# An antibody Fv against a response regulator receiver domain

Our target is a response regulator receiver domain-containing protein from Erythrobacteraceae, and the sequence may cover just one domain. The site we are looking at spans several helices, the loops beside them and the start of a strand.

Target sequence: MKILIVEDEALIALNIRDVLEDCGHQVVEIADDEPSALLAATHYRPDLALVDMRLAGGDSGLEVARKISAMGVAVIFATGNCPGKLVNEVAIGCLHKPLSDAQIVAGVAIAEAVVSEAPPPPPPPGMHMFQ

Starting heavy and light chains: VH: EVQLVESGGGLVQPGGSLRLSCATSGYTISKYQNHWMRQAPGKGLEWVAGILGFVDLTSYADSVKGRFTISVDKSKNTLYLQMNSLRAEDTAVYYCAREAVRRRGFGSYYIDVWGQGTLVTVSS VL: DIQMTQSPSSLSASVGDRVTITCRASQDINKYLNWYQQKPGKAPKLLIYYASKLQSGVPSRFSGSGSGTDYTLTISSLQPEDFATYYCQQDDINDLTFGAGTKVEIK

Predicted complex (target, then binder):
């Protein structure tokens, strides 16, 4: 899949990218704020975005996710502060930080199944499903 | 019923300017990406510009960057193309077009509705 | 800036023939490829999206295949209404590009 990472902590973003690329996914961009995330989503047309709730300059990952999902991009949150009930229309689920490589792989495999309209595997420990 | 109706085409001299309008109905223009396409006489289709209104992001073909400006008036549900510094190679039928919204990252973005087109002729 | 090379530029065929049109992208476009049909004086009509998905209302004689850089539109048994120009178009990135077109003419 084509994947956008929206994360303002560079070492976290690079680790997620390395894990996903080892799985054969294409990371099209790493964005750290709302303007860069929206530009990347519009231009690169990712299948999936992994979005942190807190971004550079105080930008909201929830607002980024709402706008990106309206473009037809699937969203998973990857954050230490998973949102509650009001995000099920925006995102598939949430991966709770800290993230292991296995949790990243399993979470994205669920997103790939949902995007492909196939039955998703069970969520890993530390992943909350909104659907 | 979704409809797109272009207007503002005509004959213009090289170096001139022209503004095309696309009146839309049956949908909220800012919820979709909208495009201008063109087709020179006897030639293939060429993408010109796109705009996604709810984030005000635009994109342009290299051949028109700096000369053409795409915009939307949300209150009038109208798409515009301002064409400046026109050249003979800009002679074409210009179409406005709506792009379908992709389902949750699945499938292609594709053009699902086209206007009938308006002819622009750039000739001395 | 993805380049789309479409071939042939034209072909002549008879009703009932199997017709194959190819499209090559300058880079991997991840199956984000659409096929359109255009008749003279008309706007284009979508036939195939996501390389192989048939648009609603399009006859099953149309099919698409391919991955990576190489894609194919096939008409299994050409009908009189299929004489038109066909375009491929990539949507992998938001700088949309079309192939030059393939004109299918009656033999």
């Amino acid at each position: 899949m084509k994947i956008l990472i929206v994360e303002d902590e560079a070492l976290i973003a690079l680790n997620i990218r390395d894990v996903l690329e080892d799985c054969g996914h294409q990371v099209v961009e790493i964005a750290d704020d709302e303007p860069s995330a929206l530009l990347a989503a519009t231009h690169y047309r990712p299948d999936l975005a992994l979005v942190d709730m807190r971004l550079a300059g105080g930008d909201s990952g929830l607002e980024v996710a709402r706008k990106i999902s309206a473009m037809g991009v699937a969203v998973i949150f990857a954050t230490g502060n998973c949102p509650g009930k009001l995000v099920n229309e925006v995102a598939i689920g949430c991966l709770h930080k800290p993230l292991s490589d296995a949790q990243i792989v399993a979470g994205v495999a669920i997103a790939e199944a949902v995007v492909s309209e196939a039955p998703p595997p069970p969520p890993p420990p530390g992943m909350h499903m909104f659907q | 019923e979704v409809q797109l109706v272009e207007s503002g085409g005509g004959l213009v001299q090289p170096g001139g300017s022209l503004r095309l309008s696309c009146a839309t109905s049956g949908y909220t223009i800012s919820k979709y990406q909208n495009h201008w396409m063109r087709q020179a006489p006897g030639k293939g289709l060429e993408w010109v510009a796109g705009i996604l209104g709810f984030v005000d992001l635009t994109s342009y073909a290299d051949s028109v960057k700096g000369r053409f400006t795409i915009s939307v008036d949300k209150s009038k549900n109208t798409l515009y193309l301002q064409m400046n510094s026109l050249r003979a190679e800009d002679t074409a039928v210009y179409y406005c077009a709506r792009e379908a919204v992709r389902r949750r990252g699945f499938g292609s973005y594709y053009i699902d509705v086209w206007g009938q087109g308006t002819l622009v002729t750039v000739s001395s | 800036d993805i380049q789309m090379t479409q071939s042939p530029s034209s072909l002549s065929a008879s009703v009932g023939d199997r017709v194959t049109i190819t499209c090559r992208a300058s880079q991997d476009i991840n199956k984000y490829l659409n096929w359109y049909q255009q008749k003279p004086g008309k706007a284009p009509k979508l036939l195939i999206y996501y390389a192989s998905k048939l648009q609603s209302g399009v006859p099953s004689r149309f099919s698409g295949s391919g991955s990576g850089t190489d894609y194919t539109l096939t008409i299994s048994s050409l009908q009189p209404e299929d004489f038109a120009t066909y375009y491929c178009q990539q949507d992998d990135i938001n700088d949309l590009t079309f192939g030059a077109g393939t004109k299918v003419e009656i033999k």

Numbering runs sequentially along each chain, without an antibody scheme. Every structure and binding effect here comes from prediction rather than measurement.

At the outset, heavy CDR-H2 lies against the target's helices, while CDR-H3 and the light chain meet the loop carrying target Arg45 and Asp47. In each round, a script makes one or more swaps in the best design so far, which we call the parent sequence.

## The heavy-chain loops

In round one, if the binder is given heavy p.Gly105Phe and light p.Ile93Val, it is predicted to bind far worse. Gly105 makes a backbone hydrogen bond to target Gly72, whereas Ile93 only grazes target His43 and Arg45. A bulky ring may crowd that backbone contact, but the variant has no reliable pose to inspect. We keep the parent.

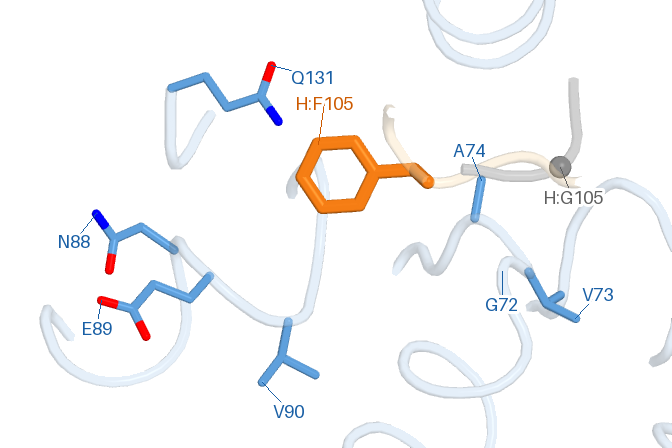
Heavy p.Gly105Phe, overlaid on the parent's pose near target Gly72 and Val73, with the old side chain gray, the new one orange and target residues blue. In every panel, a dashed line is a polar contact in that particular model; the text follows the consensus of the predictions, so the two can differ.

Relative to the parent sequence, round two's heavy p.Phe54Ser and p.Glu99Arg make the predicted interaction far weaker, leaving no trustworthy pose. Serine gives up a ring that rests on target Lys67 and Ala70. Arginine puts a positive charge where Glu99 forms a salt bridge with target Arg45. Either could be costly, and both are dropped.

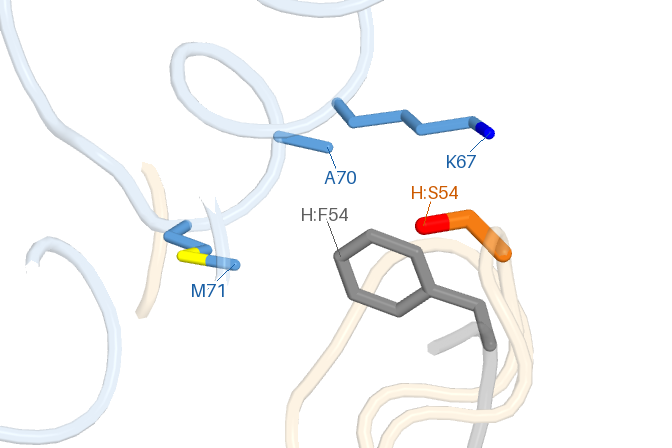
Heavy p.Phe54Ser with target Lys67, Ala70 and Met71.

Round three brings heavy p.Leu52Phe, p.Arg102Trp and p.Arg103His, and predicted affinity falls sharply. In the parent, Leu52 sits against target Met71, Arg102 contacts target Asp47 and the Pro46 backbone, and Arg103 brushes target Gly72. Without a dependable model of the variant, we cannot apportion the loss, and none of the three stays.

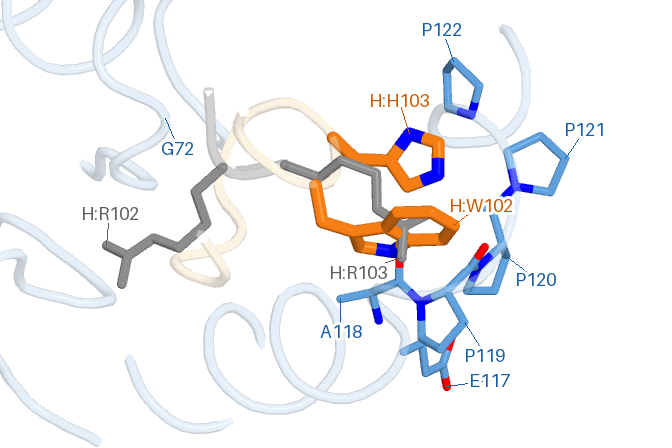
Heavy p.Arg102Trp and p.Arg103His with target Gly72 and the stretch from Glu117 to Pro122.

## Around target Lys2, Arg45 and Asp47

For this binder, round four's light p.Asp92Asn helps predicted binding. This CDR-L3 residue keeps its packing and backbone hydrogen bond with target Lys2, but trades a salt bridge for a neutral hydrogen bond. The contacts alone don't explain the gain; perhaps an amide is cheaper to strip of water than a carboxylate. This variant becomes the parent.

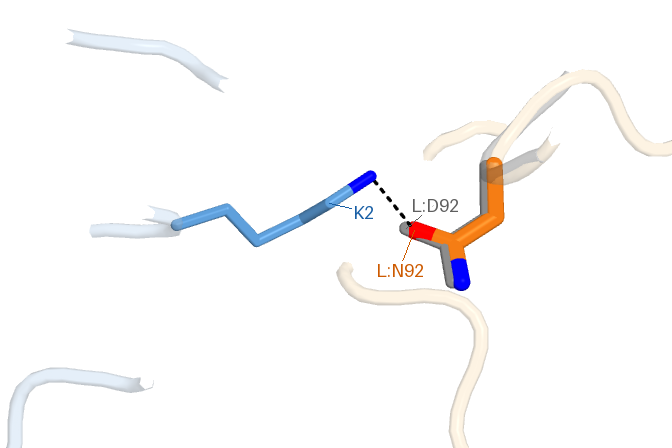
Light p.Asp92Asn beside target Lys2.

With heavy p.Arg102Asn in round five, the modelled interaction is undermined. Arginine supplies a salt bridge to target Asp47 and a hydrogen bond to the Pro46 backbone, while asparagine holds no lasting contact. Reach and positive charge both seem useful here, so Arg102 stays.

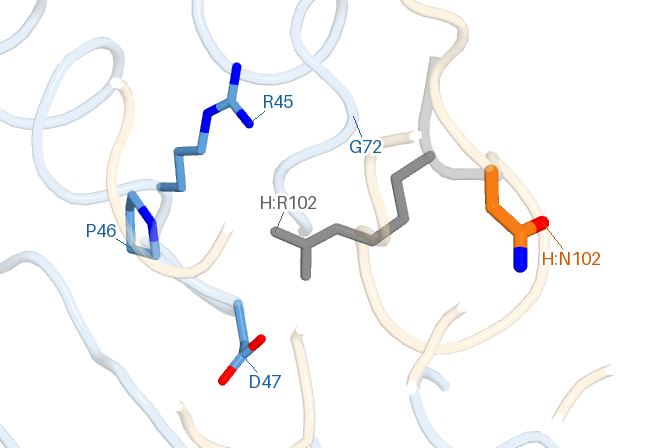
Heavy p.Arg102Asn with target Arg45, Pro46, Asp47 and Gly72.

In round six's variant, heavy p.Glu99Thr and p.Tyr109Trp with light p.Asn94Tyr, the predicted interaction is greatly weakened. All three original residues touch target Arg45: Glu99 by charge pairing, Tyr109 by packing, and Asn94 by packing and a hydrogen bond. No convincing pose emerges, possibly because so much around one arginine changes at once. The parent stands.

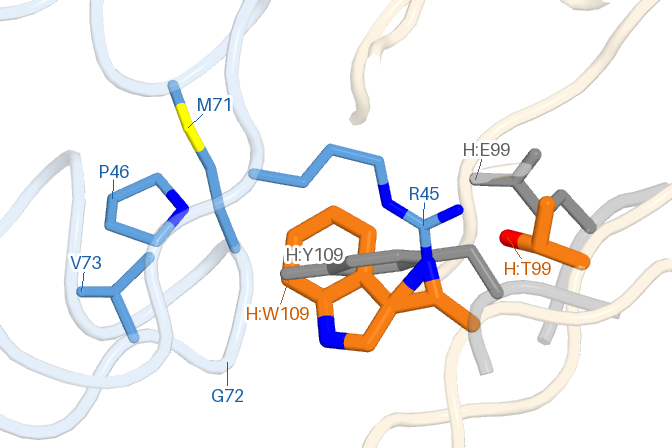
Heavy p.Tyr109Trp and p.Glu99Thr with target Arg45, Pro46 and Met71.

In round seven, given heavy p.Gly107Leu with light p.Tyr32Arg and p.Asn94Thr, the binder is predicted to bind better. Leucine packs against target Gly72 and Val73, where glycine had no steady contact. In CDR-L1, Arg32 turns a hydrogen bond with target Asp47 into a salt bridge, lies along target Arg45 and bonds to its backbone, despite approaching the like charge of target Lys2.

Thr94 keeps the packing and backbone pairing with target His43 but gives up Thr42 and Arg45. Elsewhere, heavy Arg103 gains target Ala70 and Gly72, and heavy Phe54 gains target Met71, whose backbone loses its bond to heavy Tyr109. We carry all three swaps forward, sharing the credit among them.

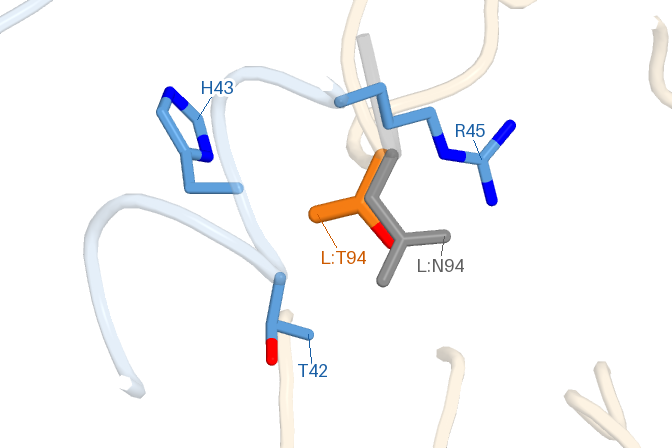
Light p.Asn94Thr with target Thr42, His43 and Arg45.

## The rim of the interface

Relative to the parent sequence, heavy p.Gln33Pro in round eight leaves the predicted interaction neither stronger nor weaker. Both residues at this CDR-H1 position only skim target Arg45, so there is probably little to lose. A new hydrogen bond from light Asn30 to target Gln26 brings no evident benefit, and we keep glutamine.

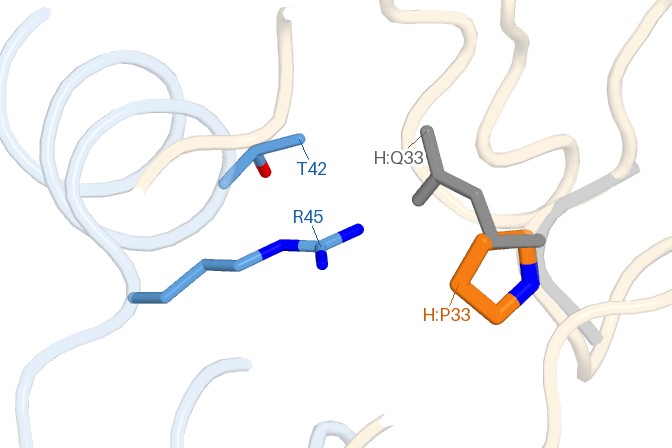
Heavy p.Gln33Pro near target Thr42 and Arg45.

Round nine pairs heavy p.Arg103Asn with light p.Asp95Tyr, and predicted affinity roughly matches the parent's. Asn103 still rests on target Gly72 but loses the hydrogen bond to the Ala70 backbone. Tyr95 gives up a glancing touch on target His43. Those contacts look dispensable, unless the effects cancel. Neither swap is kept.

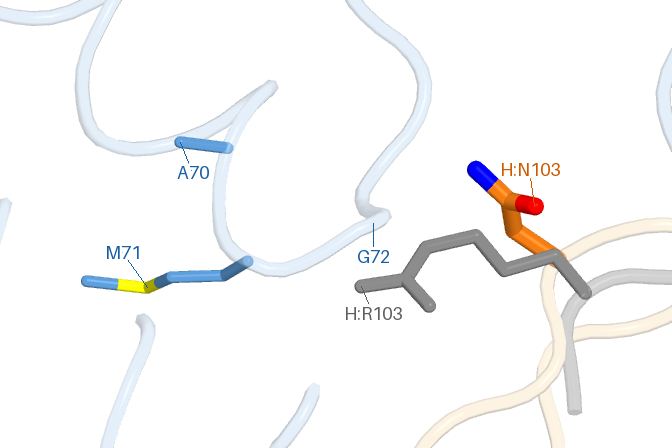
Heavy p.Arg103Asn with target Ala70, Met71 and Gly72.

In round ten, heavy p.Arg104Gly is about neutral for predicted binding. Arg104 began with a hydrogen bond to target Gln131, but in this parent it merely grazes Glu117, as does glycine. An opposite charge nearby apparently adds little without a real pairing. The parent is unchanged.

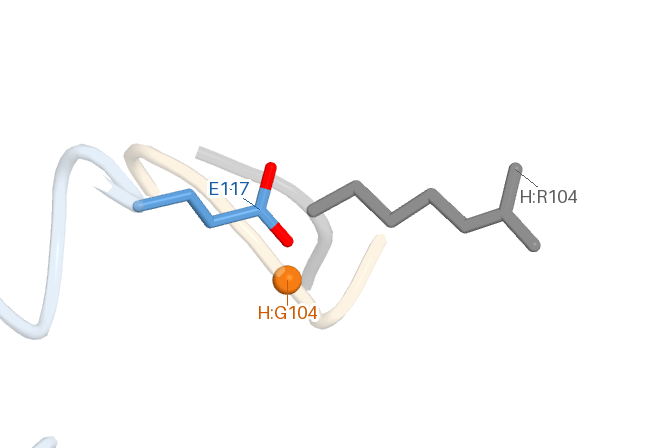
Heavy p.Arg104Gly near target Glu117.

## The CDR-H3 tip and the light-chain loops

With heavy p.Phe106Tyr and light p.Arg32Tyr in round eleven, the modelled interaction suffers. Tyr106 keeps packing on target Met1 and Val115, trades Ser116 for Asp47, and adds hydrogen bonds to Glu112 and the Val115 backbone. Tyr32, however, retains only a hydrogen bond to target Asp47, and heavy Arg103 loses target Ala70 and Gly72. The missing Arg32 salt bridge and Arg45 contacts are a plausible cause, though not an isolated one. We keep the parent.

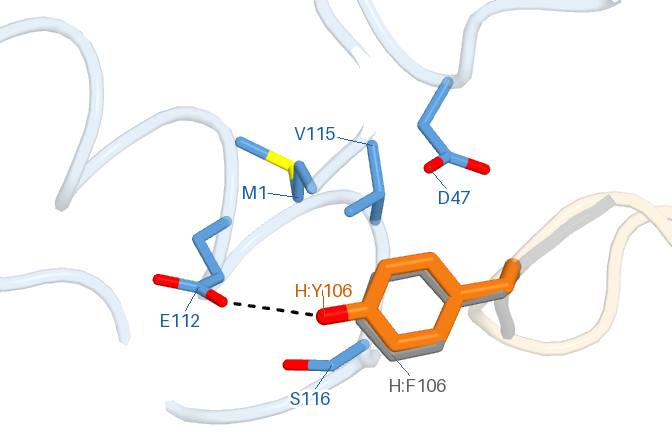
Heavy p.Phe106Tyr with target Met1, Asp47, Glu112, Val115 and Ser116.

In round twelve's variant, light p.Ile93Val, the predicted interaction is essentially preserved. Isoleucine now packs on target Tyr44, and valine, one carbon smaller, only brushes it and its neighbours. We retain isoleucine. Seeing this swap alone makes heavy p.Gly105Phe the likelier cause of round one's loss, although the parent has changed since.

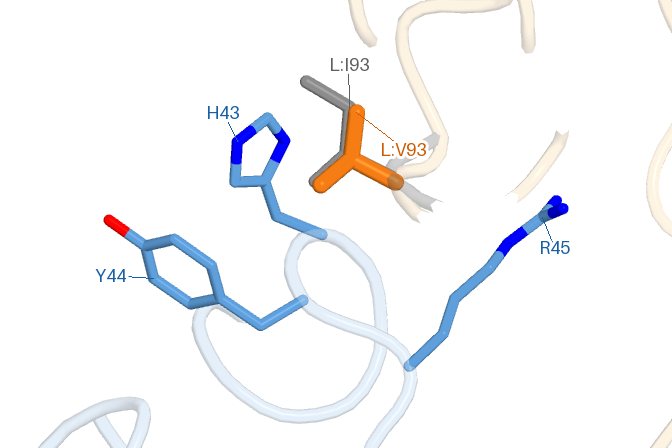
Light p.Ile93Val with target His43, Tyr44 and Arg45.

If the binder is given heavy p.Phe106Arg, as in round thirteen, it is expected to bind much the same. Packing on target Met1, Val115 and Ser116 gives way to a salt bridge with Glu112 and hydrogen bonds to Ser116 and the Val115 backbone. Polar and nonpolar contacts seem to trade about evenly here, and Phe106 stays.

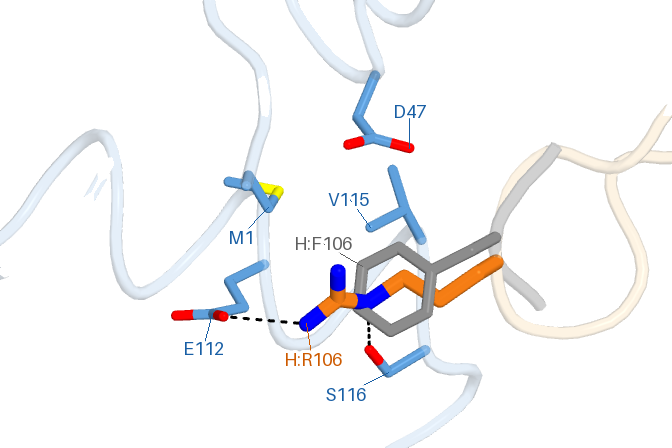
Heavy p.Phe106Arg with target Met1, Glu112, Val115 and Ser116.

Relative to the parent sequence, round fourteen's heavy p.Gly105Pro and light p.Asp91Ser make the predicted interaction stronger. By now Gly105 only skims target Val115 to Glu117, whereas proline packs on Ser116 and Glu117 and may stiffen the loop. Ser91 sheds a charge while keeping its backbone hydrogen bond to target Arg45.

Heavy Phe54 also regains target Lys67, and heavy Arg104 picks up Val115 as heavy Phe106 lets go of it and Met1. Both swaps enter the parent, their separate effects unknown.

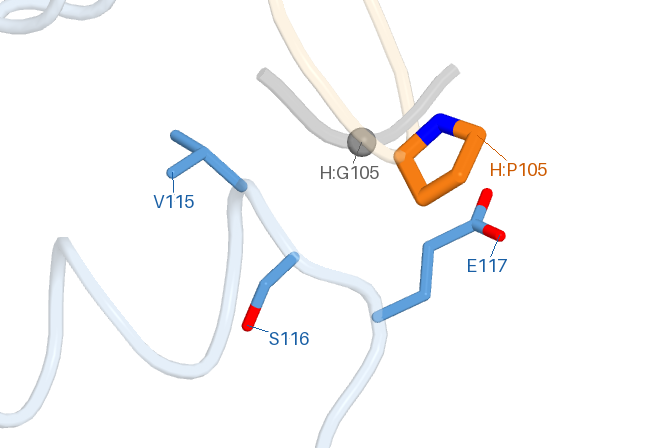
Heavy p.Gly105Pro with target Val115, Ser116 and Glu117.

Round fifteen introduces light p.Ser91Arg and p.Thr94His, and predicted affinity drops steeply. Both original residues hydrogen-bond through their backbones, Ser91 to target Arg45 and Thr94 to His43. Larger side chains might crowd these contacts, and arginine might repel Arg45, but there is no reliable pose to check. Both are discarded.

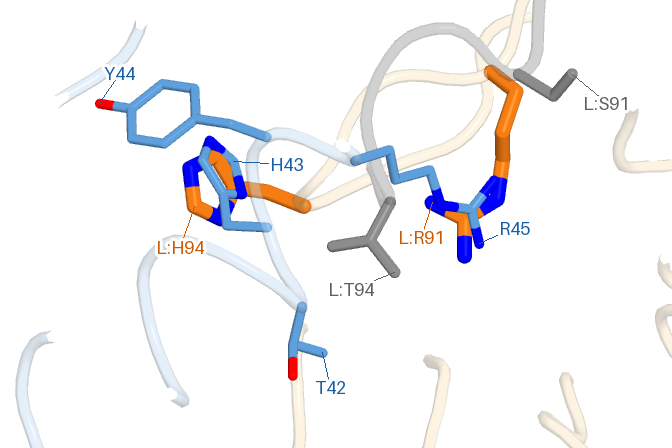
Light p.Thr94His and p.Ser91Arg, overlaid on the parent's pose with target Thr42, His43, Tyr44 and Arg45.

## The whole interface

The best design comes from round fourteen, with a confidently modelled interface and far better predicted binding than the start. It carries heavy p.Gly105Pro and p.Gly107Leu, and light p.Tyr32Arg, p.Asp91Ser, p.Asp92Asn and p.Asn94Thr.

Its sequence: VH: EVQLVESGGGLVQPGGSLRLSCATSGYTISKYQNHWMRQAPGKGLEWVAGILGFVDLTSYADSVKGRFTISVDKSKNTLYLQMNSLRAEDTAVYYCAREAVRRRPFLSYYIDVWGQGTLVTVSS VL: DIQMTQSPSSLSASVGDRVTITCRASQDINKRLNWYQQKPGKAPKLLIYYASKLQSGVPSRFSGSGSGTDYTLTISSLQPEDFATYYCQQSNITDLTFGAGTKVEIK

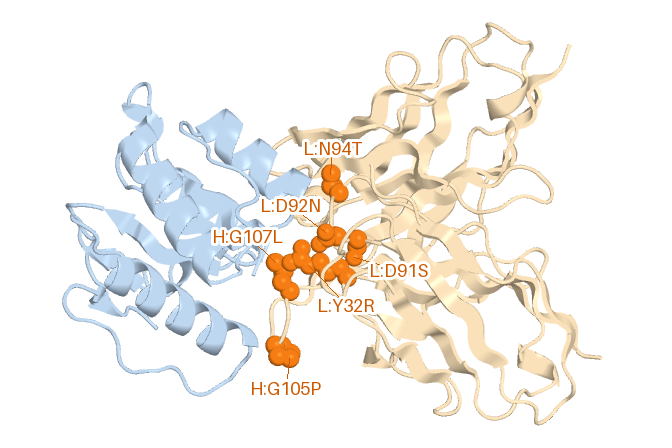
The whole final complex, with the target pale blue, the binder pale orange and the side chains that differ from the start as orange spheres.

So what does this target want? On its helices, the predictions favor nonpolar cover: heavy Leu52, Phe54 and Val55 over target Met71, and heavy Leu57 against target Leu38, Leu39 and Thr42. Further along, they favor heavy Leu107 on target Gly72 and Val73, and compact Pro105 on Ser116 and Glu117, though each arrived with other swaps.

At the charged loop, the favored design meets target Arg45 with acidic heavy Glu99 and aromatic heavy Tyr109, and target Asp47 with light Arg32. Heavy Arg102 matters early, although it is not among the final contacts. In CDR-L3, small neutral residues at 91, 92 and 94 suit the backbone hydrogen bonds, with Asn92 facing target Lys2 the only gain traced to a single swap.

Heavy 33, 104 and 106 and light 93 tolerate the swaps tried alone there. The predictions caution against losing Glu99 or Arg32, and against bulky side chains at heavy 105 or light 91 and 94, though each of those warnings rests on combined swaps.